Review of nanobody variants against a Phaeobacter phage head closure protein

The starting design is a 121-residue nanobody (VHH) that sits with all three CDR loops against a phage head closure protein from Phaeobacter. All structures and binding effects described here are computed predictions, not laboratory measurements.

Target, possibly one domain of the protein: MAGRLDRRIDIVKPRMVPVGLGEFKEDGFVEVATRWAKYTPVSDAEKLRAAAVEQKTDARFVIRYSRALALLGEDHKIRFDGSIWSISGVKELGRRRWLEFTGHRTGRPEV

Starting binder: EVKLVESGGGLVQPGGSLRLSCAASGRTSNIIQIGWYRQTPGKQRDLVAGINIVDKIDYGDSVKGRFTISRDNTKNTVYLQMNSLKPEDTAVYYCAAMAEDDYTGEDTEYWGQGTQVTVSS

Co-folded model of the target and the binder:
Amino acid sequence: MAGRLDRRIDIVKPRMVPVGLGEFKEDGFVEVATRWAKYTPVSDAEKLRAAAVEQKTDARFVIRYSRALALLGEDHKIRFDGSIWSISGVKELGRRRWLEFTGHRTGRPEV
Amino acid sequence: EVKLVESGGGLVQPGGSLRLSCAASGRTSNIIQIGWYRQTPGKQRDLVAGINIVDKIDYGDSVKGRFTISRDNTKNTVYLQMNSLKPEDTAVYYCAAMAEDDYTGEDTEYWGQGTQVTVSS
Repeated sequence: MAGRLDRRIDIVKPRMVPVGLGEFKEDGFVEVATRWAKYTPVSDAEKLRAAAVEQKTDARFVIRYSRALALLGEDHKIRFDGSIWSISGVKELGRRRWLEFTGHRTGRPEV
Repeated sequence: EVKLVESGGGLVQPGGSLRLSCAASGRTSNIIQIGWYRQTPGKQRDLVAGINIVDKIDYGDSVKGRFTISRDNTKNTVYLQMNSLKPEDTAVYYCAAMAEDDYTGEDTEYWGQGTQVTVSS
């Protein structure tokens, strides 16, 4: 598994800019981290099962375990392959060996 | 490889303020935690303030409420604002970072050379 991390992914979060009166809006993304990952698209059968419970799932990304990245918040996303991906799940594989992110492509521009 | 360069140390009277800067260069995207430690002669280095990649901040007990750590990711720079300085804050202040290898996940520590802060009347 370790020798098969052949894709680059960015962990990002929305850049928040002030618009006055203590309010903020999103204006693109800032990079939190960059990692080598294994990218695995999910099967069509799995996509149909997820949709039946109103969930979206397009792929899984596996990186080497990182204590810091196991603590990602709900606003963190993956930037990969021309798209921003929402993360629906984070799973530890083994005892601190791997992290697996489950996610789906959004229509948001990566810039 | 990460390189850390501190600046902003000096001599200040009790009750005064200083702002330390730590500029990070190299593979800074691998940094998962960065912050400040201080050391007085004959003692071990103590945590002053740290910030991680999800913006969690830790302070040493003796500096809470007086020191503030902040980060400017556009300049890869971490700041320590030190207010209400006391003689016991006199020490060499070191910038330190923990980085994770983006393939193997192995941790590496990097340290700056330190900057002297002296609080004396």

Numbering is sequential along each chain, not by an antibody scheme. Binder Ile32 in CDR1 and Ile53 and Val54 in CDR2 cover a hydrophobic patch formed by target Val32, Ala68, Leu69 and Leu72, while binder Asp55 pairs with target Lys13. In CDR3, Glu100 and Asp102 form salt bridges with target Arg35 and Arg8 respectively, Tyr103 rests on target Leu5 and Trp36, and Thr104 makes a backbone hydrogen bond to target Arg64. Each candidate mutates the baseline, meaning the best binder so far.

1. The mutation p.Tyr103Trp enlarges the ring lying against target Leu5 and Trp36. As a result, predicted affinity decreases sharply, and the baseline stays. No reliable pose emerges; the larger ring may not fit this site.

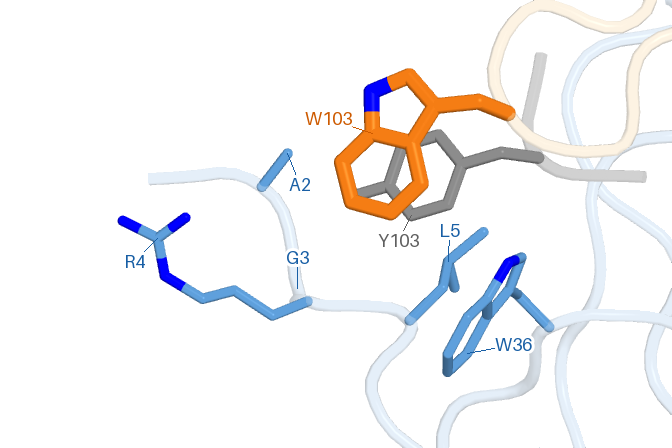
The p.Tyr103Trp site near target Leu5 and Trp36, with the old side chain gray, the new one orange and target residues blue. Only one of the repeated predictions is pictured each time, with dashes for its possible hydrogen bonds; the discussion ignores those that don't recur across predictions.

2. In p.Ile53Pro + p.Val54Leu, the original isoleucine touches target Val32, Ala68 and Leu69, and the valine touches target Leu72. Modelled binding deteriorates greatly, and neither mutation is kept. The binder cannot be placed with confidence. Proline may distort CDR2, though its effect is not isolated.

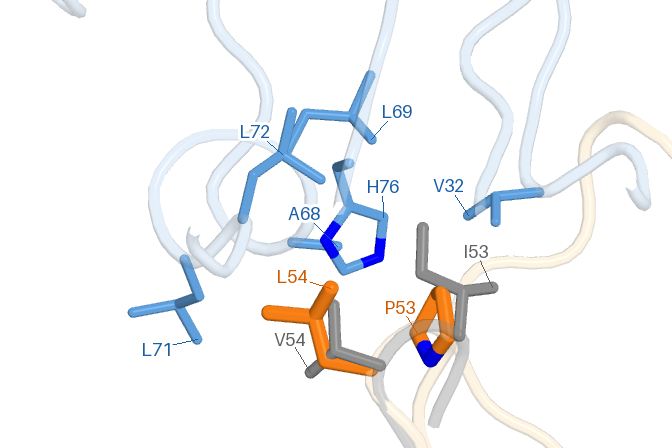
The p.Ile53Pro + p.Val54Leu candidate laid onto the baseline pose, by target Val32, Ala68, Leu69 and Leu72.

3. The mutation p.Asn30Gln lengthens a CDR1 amide that only grazes target Thr34 and Arg35. This candidate is predicted to bind more tightly and becomes the baseline. Gln30 makes no lasting contact, and packing is lost between binder Ile32 and target Ala68 and between binder Asp102 and target Trp36. The contacts do not explain the gain.

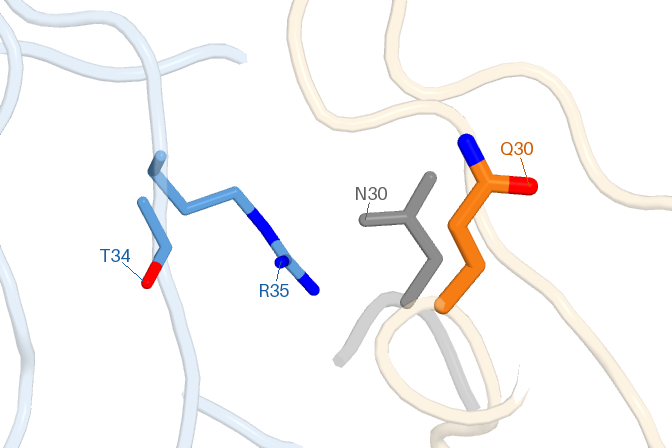
The p.Asn30Gln site beside target Thr34 and Arg35.

4. With p.Asp102Ala, the binder changes a residue that pairs with target Arg8, lies against Arg35 and shares a backbone-to-backbone hydrogen bond with Trp36. Affinity is expected to fall steeply, so Asp102 stays. There is no dependable pose. Alanine cannot form the salt bridge, which probably helps anchor CDR3.

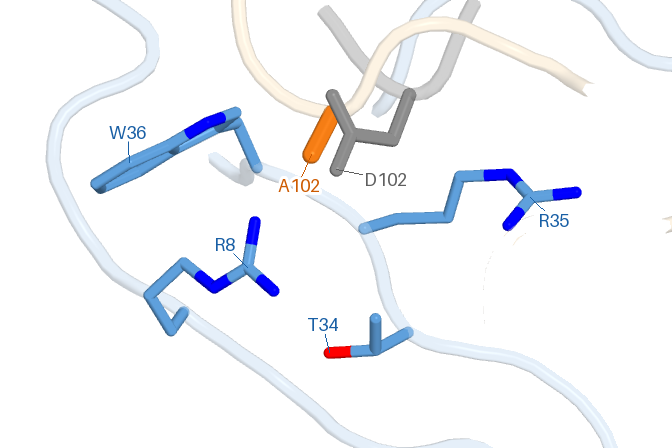
The p.Asp102Ala site among target Arg8, Arg35 and Trp36.

5. The pair p.Val54Leu + p.Asp107Glu lengthens two side chains. Val54 now touches target Leu71, Leu72 and His76, while Asp107 in CDR3 has no stable partner. In the model, this candidate seems to bind more strongly, and both mutations carry forward. Leu54 keeps the same neighbors, and Glu107 forms a salt bridge with target Arg67. The acid's longer reach is a plausible reason, although the mutations are not tested separately.

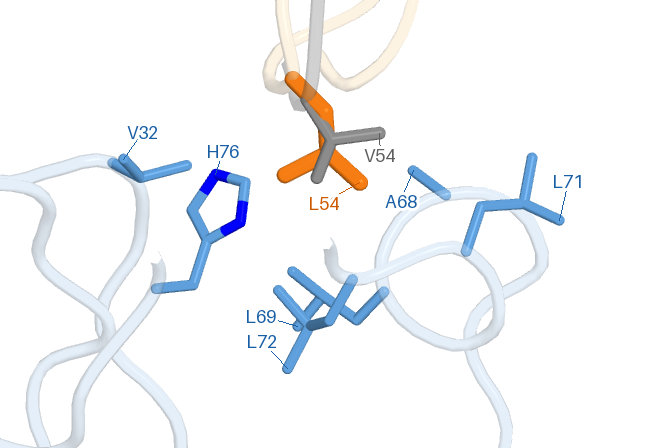
The p.Val54Leu site facing target Leu71, Leu72 and His76.

6. In p.Leu54Val + p.Met98Phe, valine returns to the position against target Leu71, Leu72 and His76, and a ring replaces a CDR3 methionine with no persistent contact. Predicted affinity increases as a result, making this the baseline. Val54 covers the same residues, and Phe98 only brushes target Arg67. That arginine also gains a hydrogen bond from binder Gln33, another to its backbone from Glu100, and packing from Glu107. The ring may organize these neighbors, but the valine could also contribute.

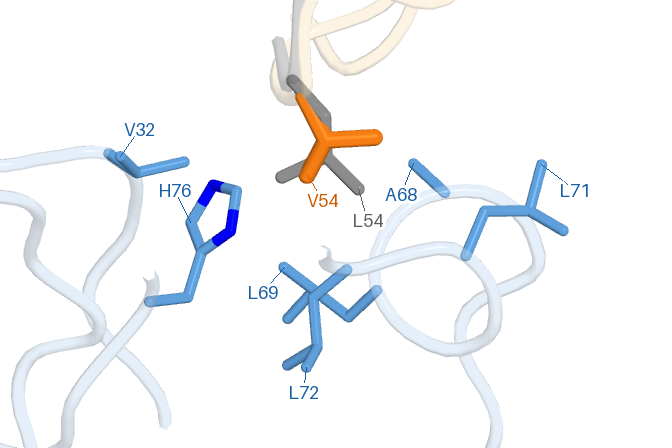
The p.Leu54Val site facing target Leu71, Leu72 and His76.

7. The pair p.Glu100Tyr + p.Asp102Leu replaces two acids. Glu100 engages target Arg35, Ser66 and the Arg67 backbone, and Asp102 engages target Arg8, Arg35 and Trp36. Computed binding deteriorates severely, and the baseline stands. The binder adopts a different pose, with Tyr100 on target Val17 and Pro18 and Leu102 on target Arg15 and Val17. Losing both salt bridges probably frees CDR3 from its original site.

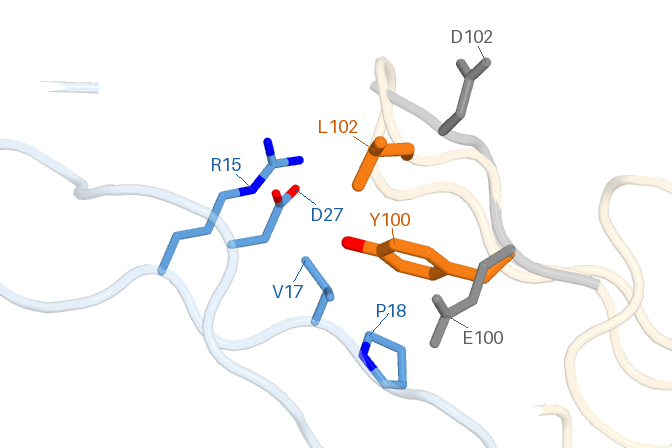
The p.Glu100Tyr + p.Asp102Leu sites near target Arg15, Val17 and Pro18, with the baseline laid onto the candidate's pose.

8. In p.Gln33Leu + p.Tyr103Glu, the outgoing glutamine hydrogen-bonds to target Arg67, and the tyrosine lies on target Leu5 and Trp36. The prediction is a far looser binder, which is set aside. Leu33 hardly reaches Arg67, and Glu103 trades the ring's packing for a backbone hydrogen bond to target Arg64. Binder Asn52 gains contact with target Ala68, but Glu100 and Asp102 lose their hydrogen bonds to the target backbone. A charge probably suits the nonpolar site poorly, though either mutation could be costly.

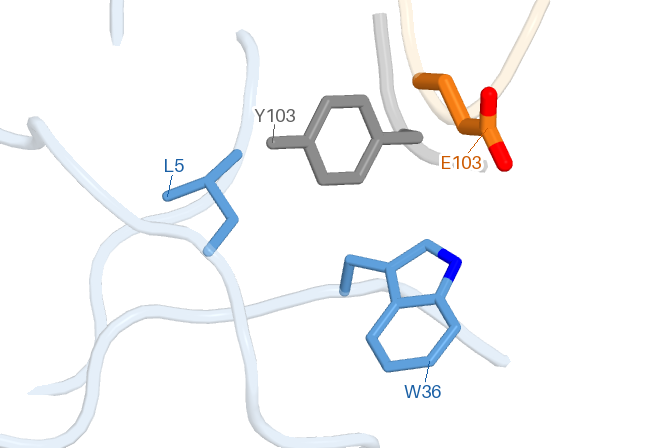
The p.Tyr103Glu site beside target Leu5 and Trp36.

9. The candidate p.Gln33Phe + p.Asp102Glu puts a ring in place of the amide bonded to target Arg67 and lengthens the acid at target Arg8, Arg35 and Trp36. With these changes, affinity is expected to drop substantially, so neither is kept. Phe33 has no steady partner, and binder Glu100 loses its bond to the Arg67 backbone. Glu102 retains the Arg8 salt bridge but not the other contacts. Charge alone may be insufficient there, although the change at 33 confounds that reading.

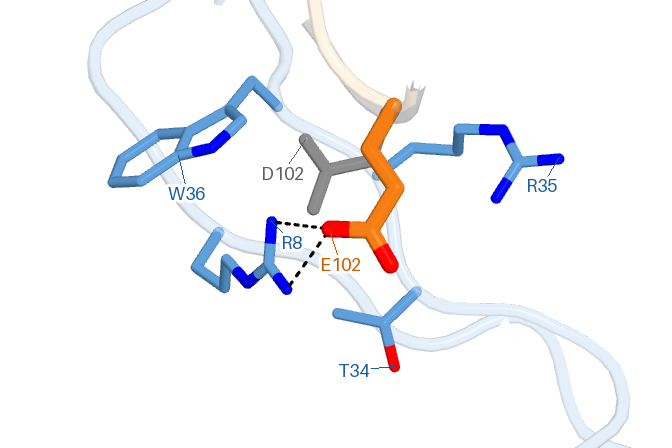
The p.Asp102Glu site among target Arg8, Arg35 and Trp36.

10. The pair p.Lys56Glu + p.Tyr103Phe reverses the charge of a CDR2 residue resting on target Leu71 and removes the hydroxyl from the ring on target Leu5 and Trp36. As modelled, it appears to bind much less strongly, and the baseline stays. With no trustworthy pose, contacts cannot show whether the lysine, the hydroxyl or both matter.

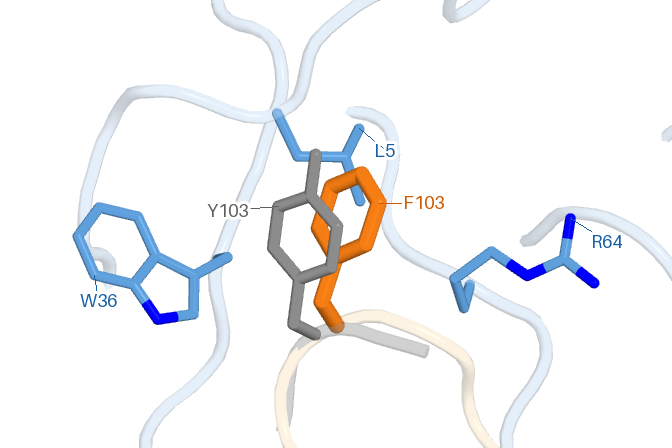
The p.Tyr103Phe site laid onto the baseline pose, near target Leu5, Trp36 and Arg64.

11. In p.Ile32Thr + p.Glu107Asp, two side chains shrink. Binder Ile32 currently lies against target Arg67 and Ala68, and Glu107 both packs and pairs with Arg67. Predicted affinity decreases as a result, and the baseline is retained. Thr32 only skims target Arg35 and Ala68, and Asp107 has no lasting contact. Binder Gln33 and Glu100 lose their hydrogen bonds to Arg67, while Asn52 settles against target Ala68. A weaker hold on the arginine is the likely cost.

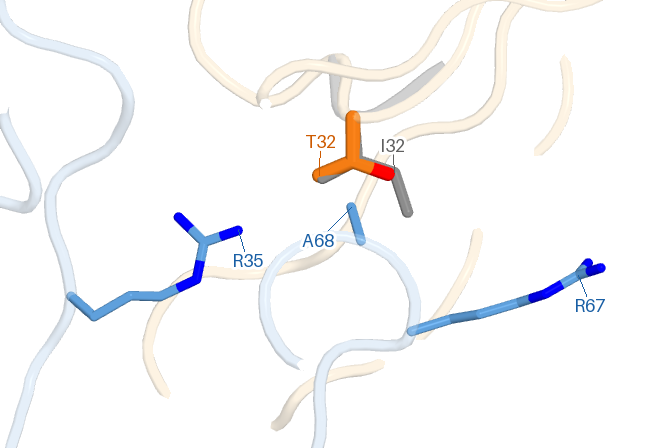
The p.Ile32Thr site near target Arg35, Arg67 and Ala68.

12. The mutation p.Gly105Leu adds a side chain where CDR3 lightly touches target Arg64 and Tyr65. Modelled binding deteriorates greatly, so glycine stays. No convincing pose is found. The loop may need glycine's backbone freedom, or it may lack room for leucine.

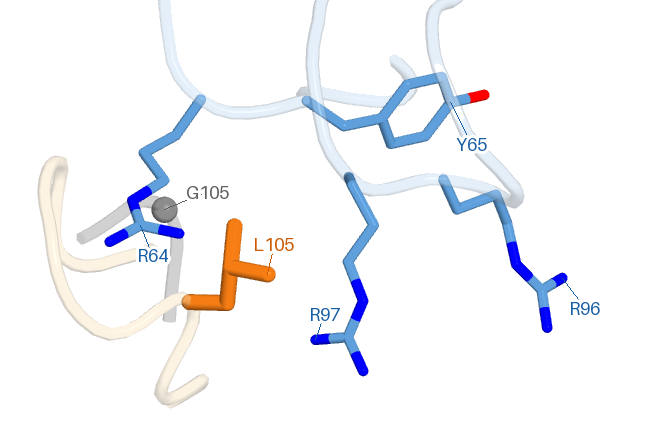
The p.Gly105Leu site near target Arg64, Tyr65, Arg96 and Arg97.

13. The candidate p.Val54Gln + p.Asp102Pro changes the valine on target Leu71, Leu72 and His76 and the aspartate on target Arg8, Arg35 and Trp36. It is predicted to be far looser and is not carried forward. Its placement is uncertain. Proline removes both a charge and a backbone NH, while glutamine brings polarity to a largely hydrophobic patch, so either could be responsible.

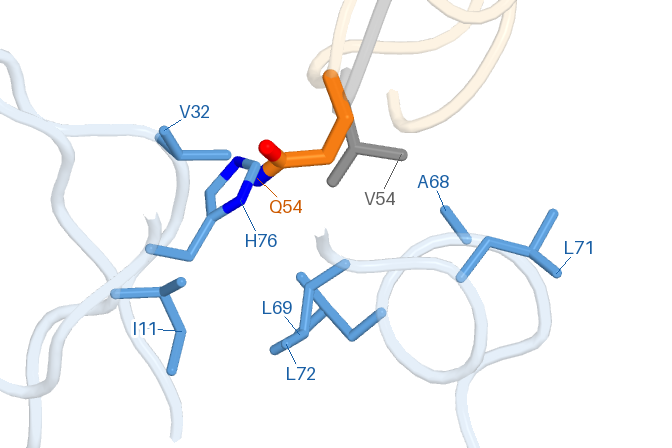
The p.Val54Gln site laid onto the baseline pose, by target Leu71, Leu72 and His76.

14. With p.Ile53Pro + p.Glu107Asp, proline replaces the isoleucine on target Val32, Ala68 and Leu69, and the acid paired with target Arg67 shortens. Affinity is expected to decrease sharply, leaving the baseline in place. No reliable pose results. Both candidates containing Pro53 fare badly, which suggests disrupted CDR2 packing, but neither tests it alone.

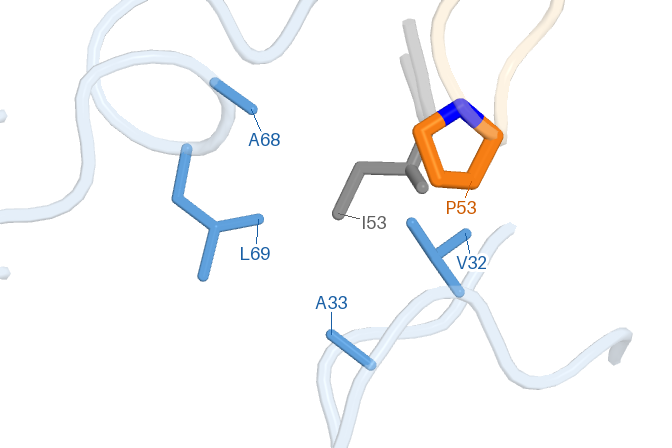
The p.Ile53Pro site laid onto the baseline pose, by target Val32, Ala68 and Leu69.

15. The pair p.Asp55Gly + p.Tyr103Gly removes the acid paired with target Lys13 and the ring on target Leu5 and Trp36. In the prediction it seems to bind far less strongly, and both original residues stay. The model cannot settle on a pose. Lost side-chain contacts and added loop flexibility are both plausible causes.

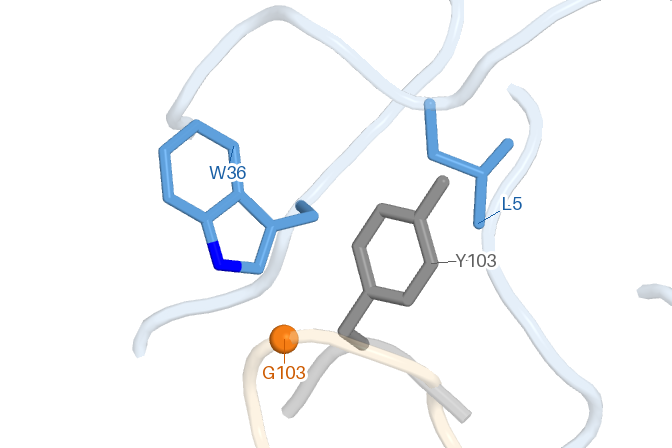
The p.Tyr103Gly site beside target Leu5 and Trp36.

16. The mutation p.Lys56Tyr puts a ring in place of the lysine lying against target Leu71. As a result, computed affinity falls steeply, and the baseline stands. Tyr56 scarcely meets Leu71, binder Gln33 loses its hydrogen bond to target Arg67, and binder Asn52 gains contact with target Ala68. Lysine's flexible chain may fit here in a way that a rigid ring cannot.

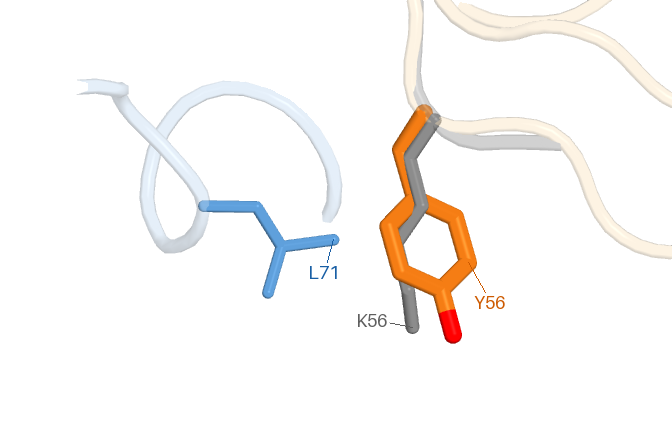
The p.Lys56Tyr site beside target Leu71.

The best design overall is candidate 6, which differs from the start by p.Asn30Gln + p.Met98Phe + p.Asp107Glu. It ranks far above the start in predicted binding, and its interface is modelled with confidence.

Final binder: EVKLVESGGGLVQPGGSLRLSCAASGRTSQIIQIGWYRQTPGKQRDLVAGINIVDKIDYGDSVKGRFTISRDNTKNTVYLQMNSLKPEDTAVYYCAAFAEDDYTGEETEYWGQGTQVTVSS

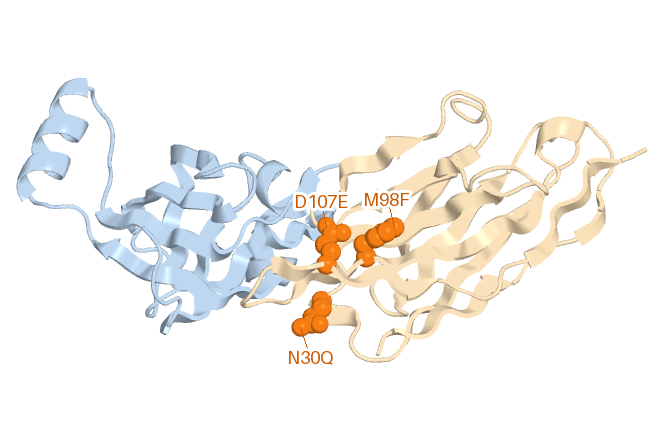
The whole final complex, with the target pale blue, the binder pale orange and side chains that differ from the start as orange spheres.

The predictions favor a binder that meets this target's basic residues with acids: Asp102 for target Arg8, Glu100 for Arg35, Glu107 for Arg67 and Asp55 for Lys13. Length appears to matter, with aspartate preferred at 102 and glutamate at 107. Target Arg67 is best surrounded when the binder also carries Ile32, a hydrogen-bonding Gln33 and Phe98, although none of these is tested alone.

On the nonpolar surfaces, the predictions favor aliphatic side chains at binder positions 53 and 54 over the patch around target Leu69 and Leu72, Lys56 against target Leu71, and Tyr103 against target Leu5 and Trp36. They also prefer binder Gly105 and, for reasons the contacts leave open, Gln30. They argue against removing the acid at 102, enlarging the ring at 103, adding bulk at 105 or placing tyrosine at 56. On the less direct evidence of paired mutations, proline at 53 or 102 and hydrophobic replacements at 33 are also worth avoiding.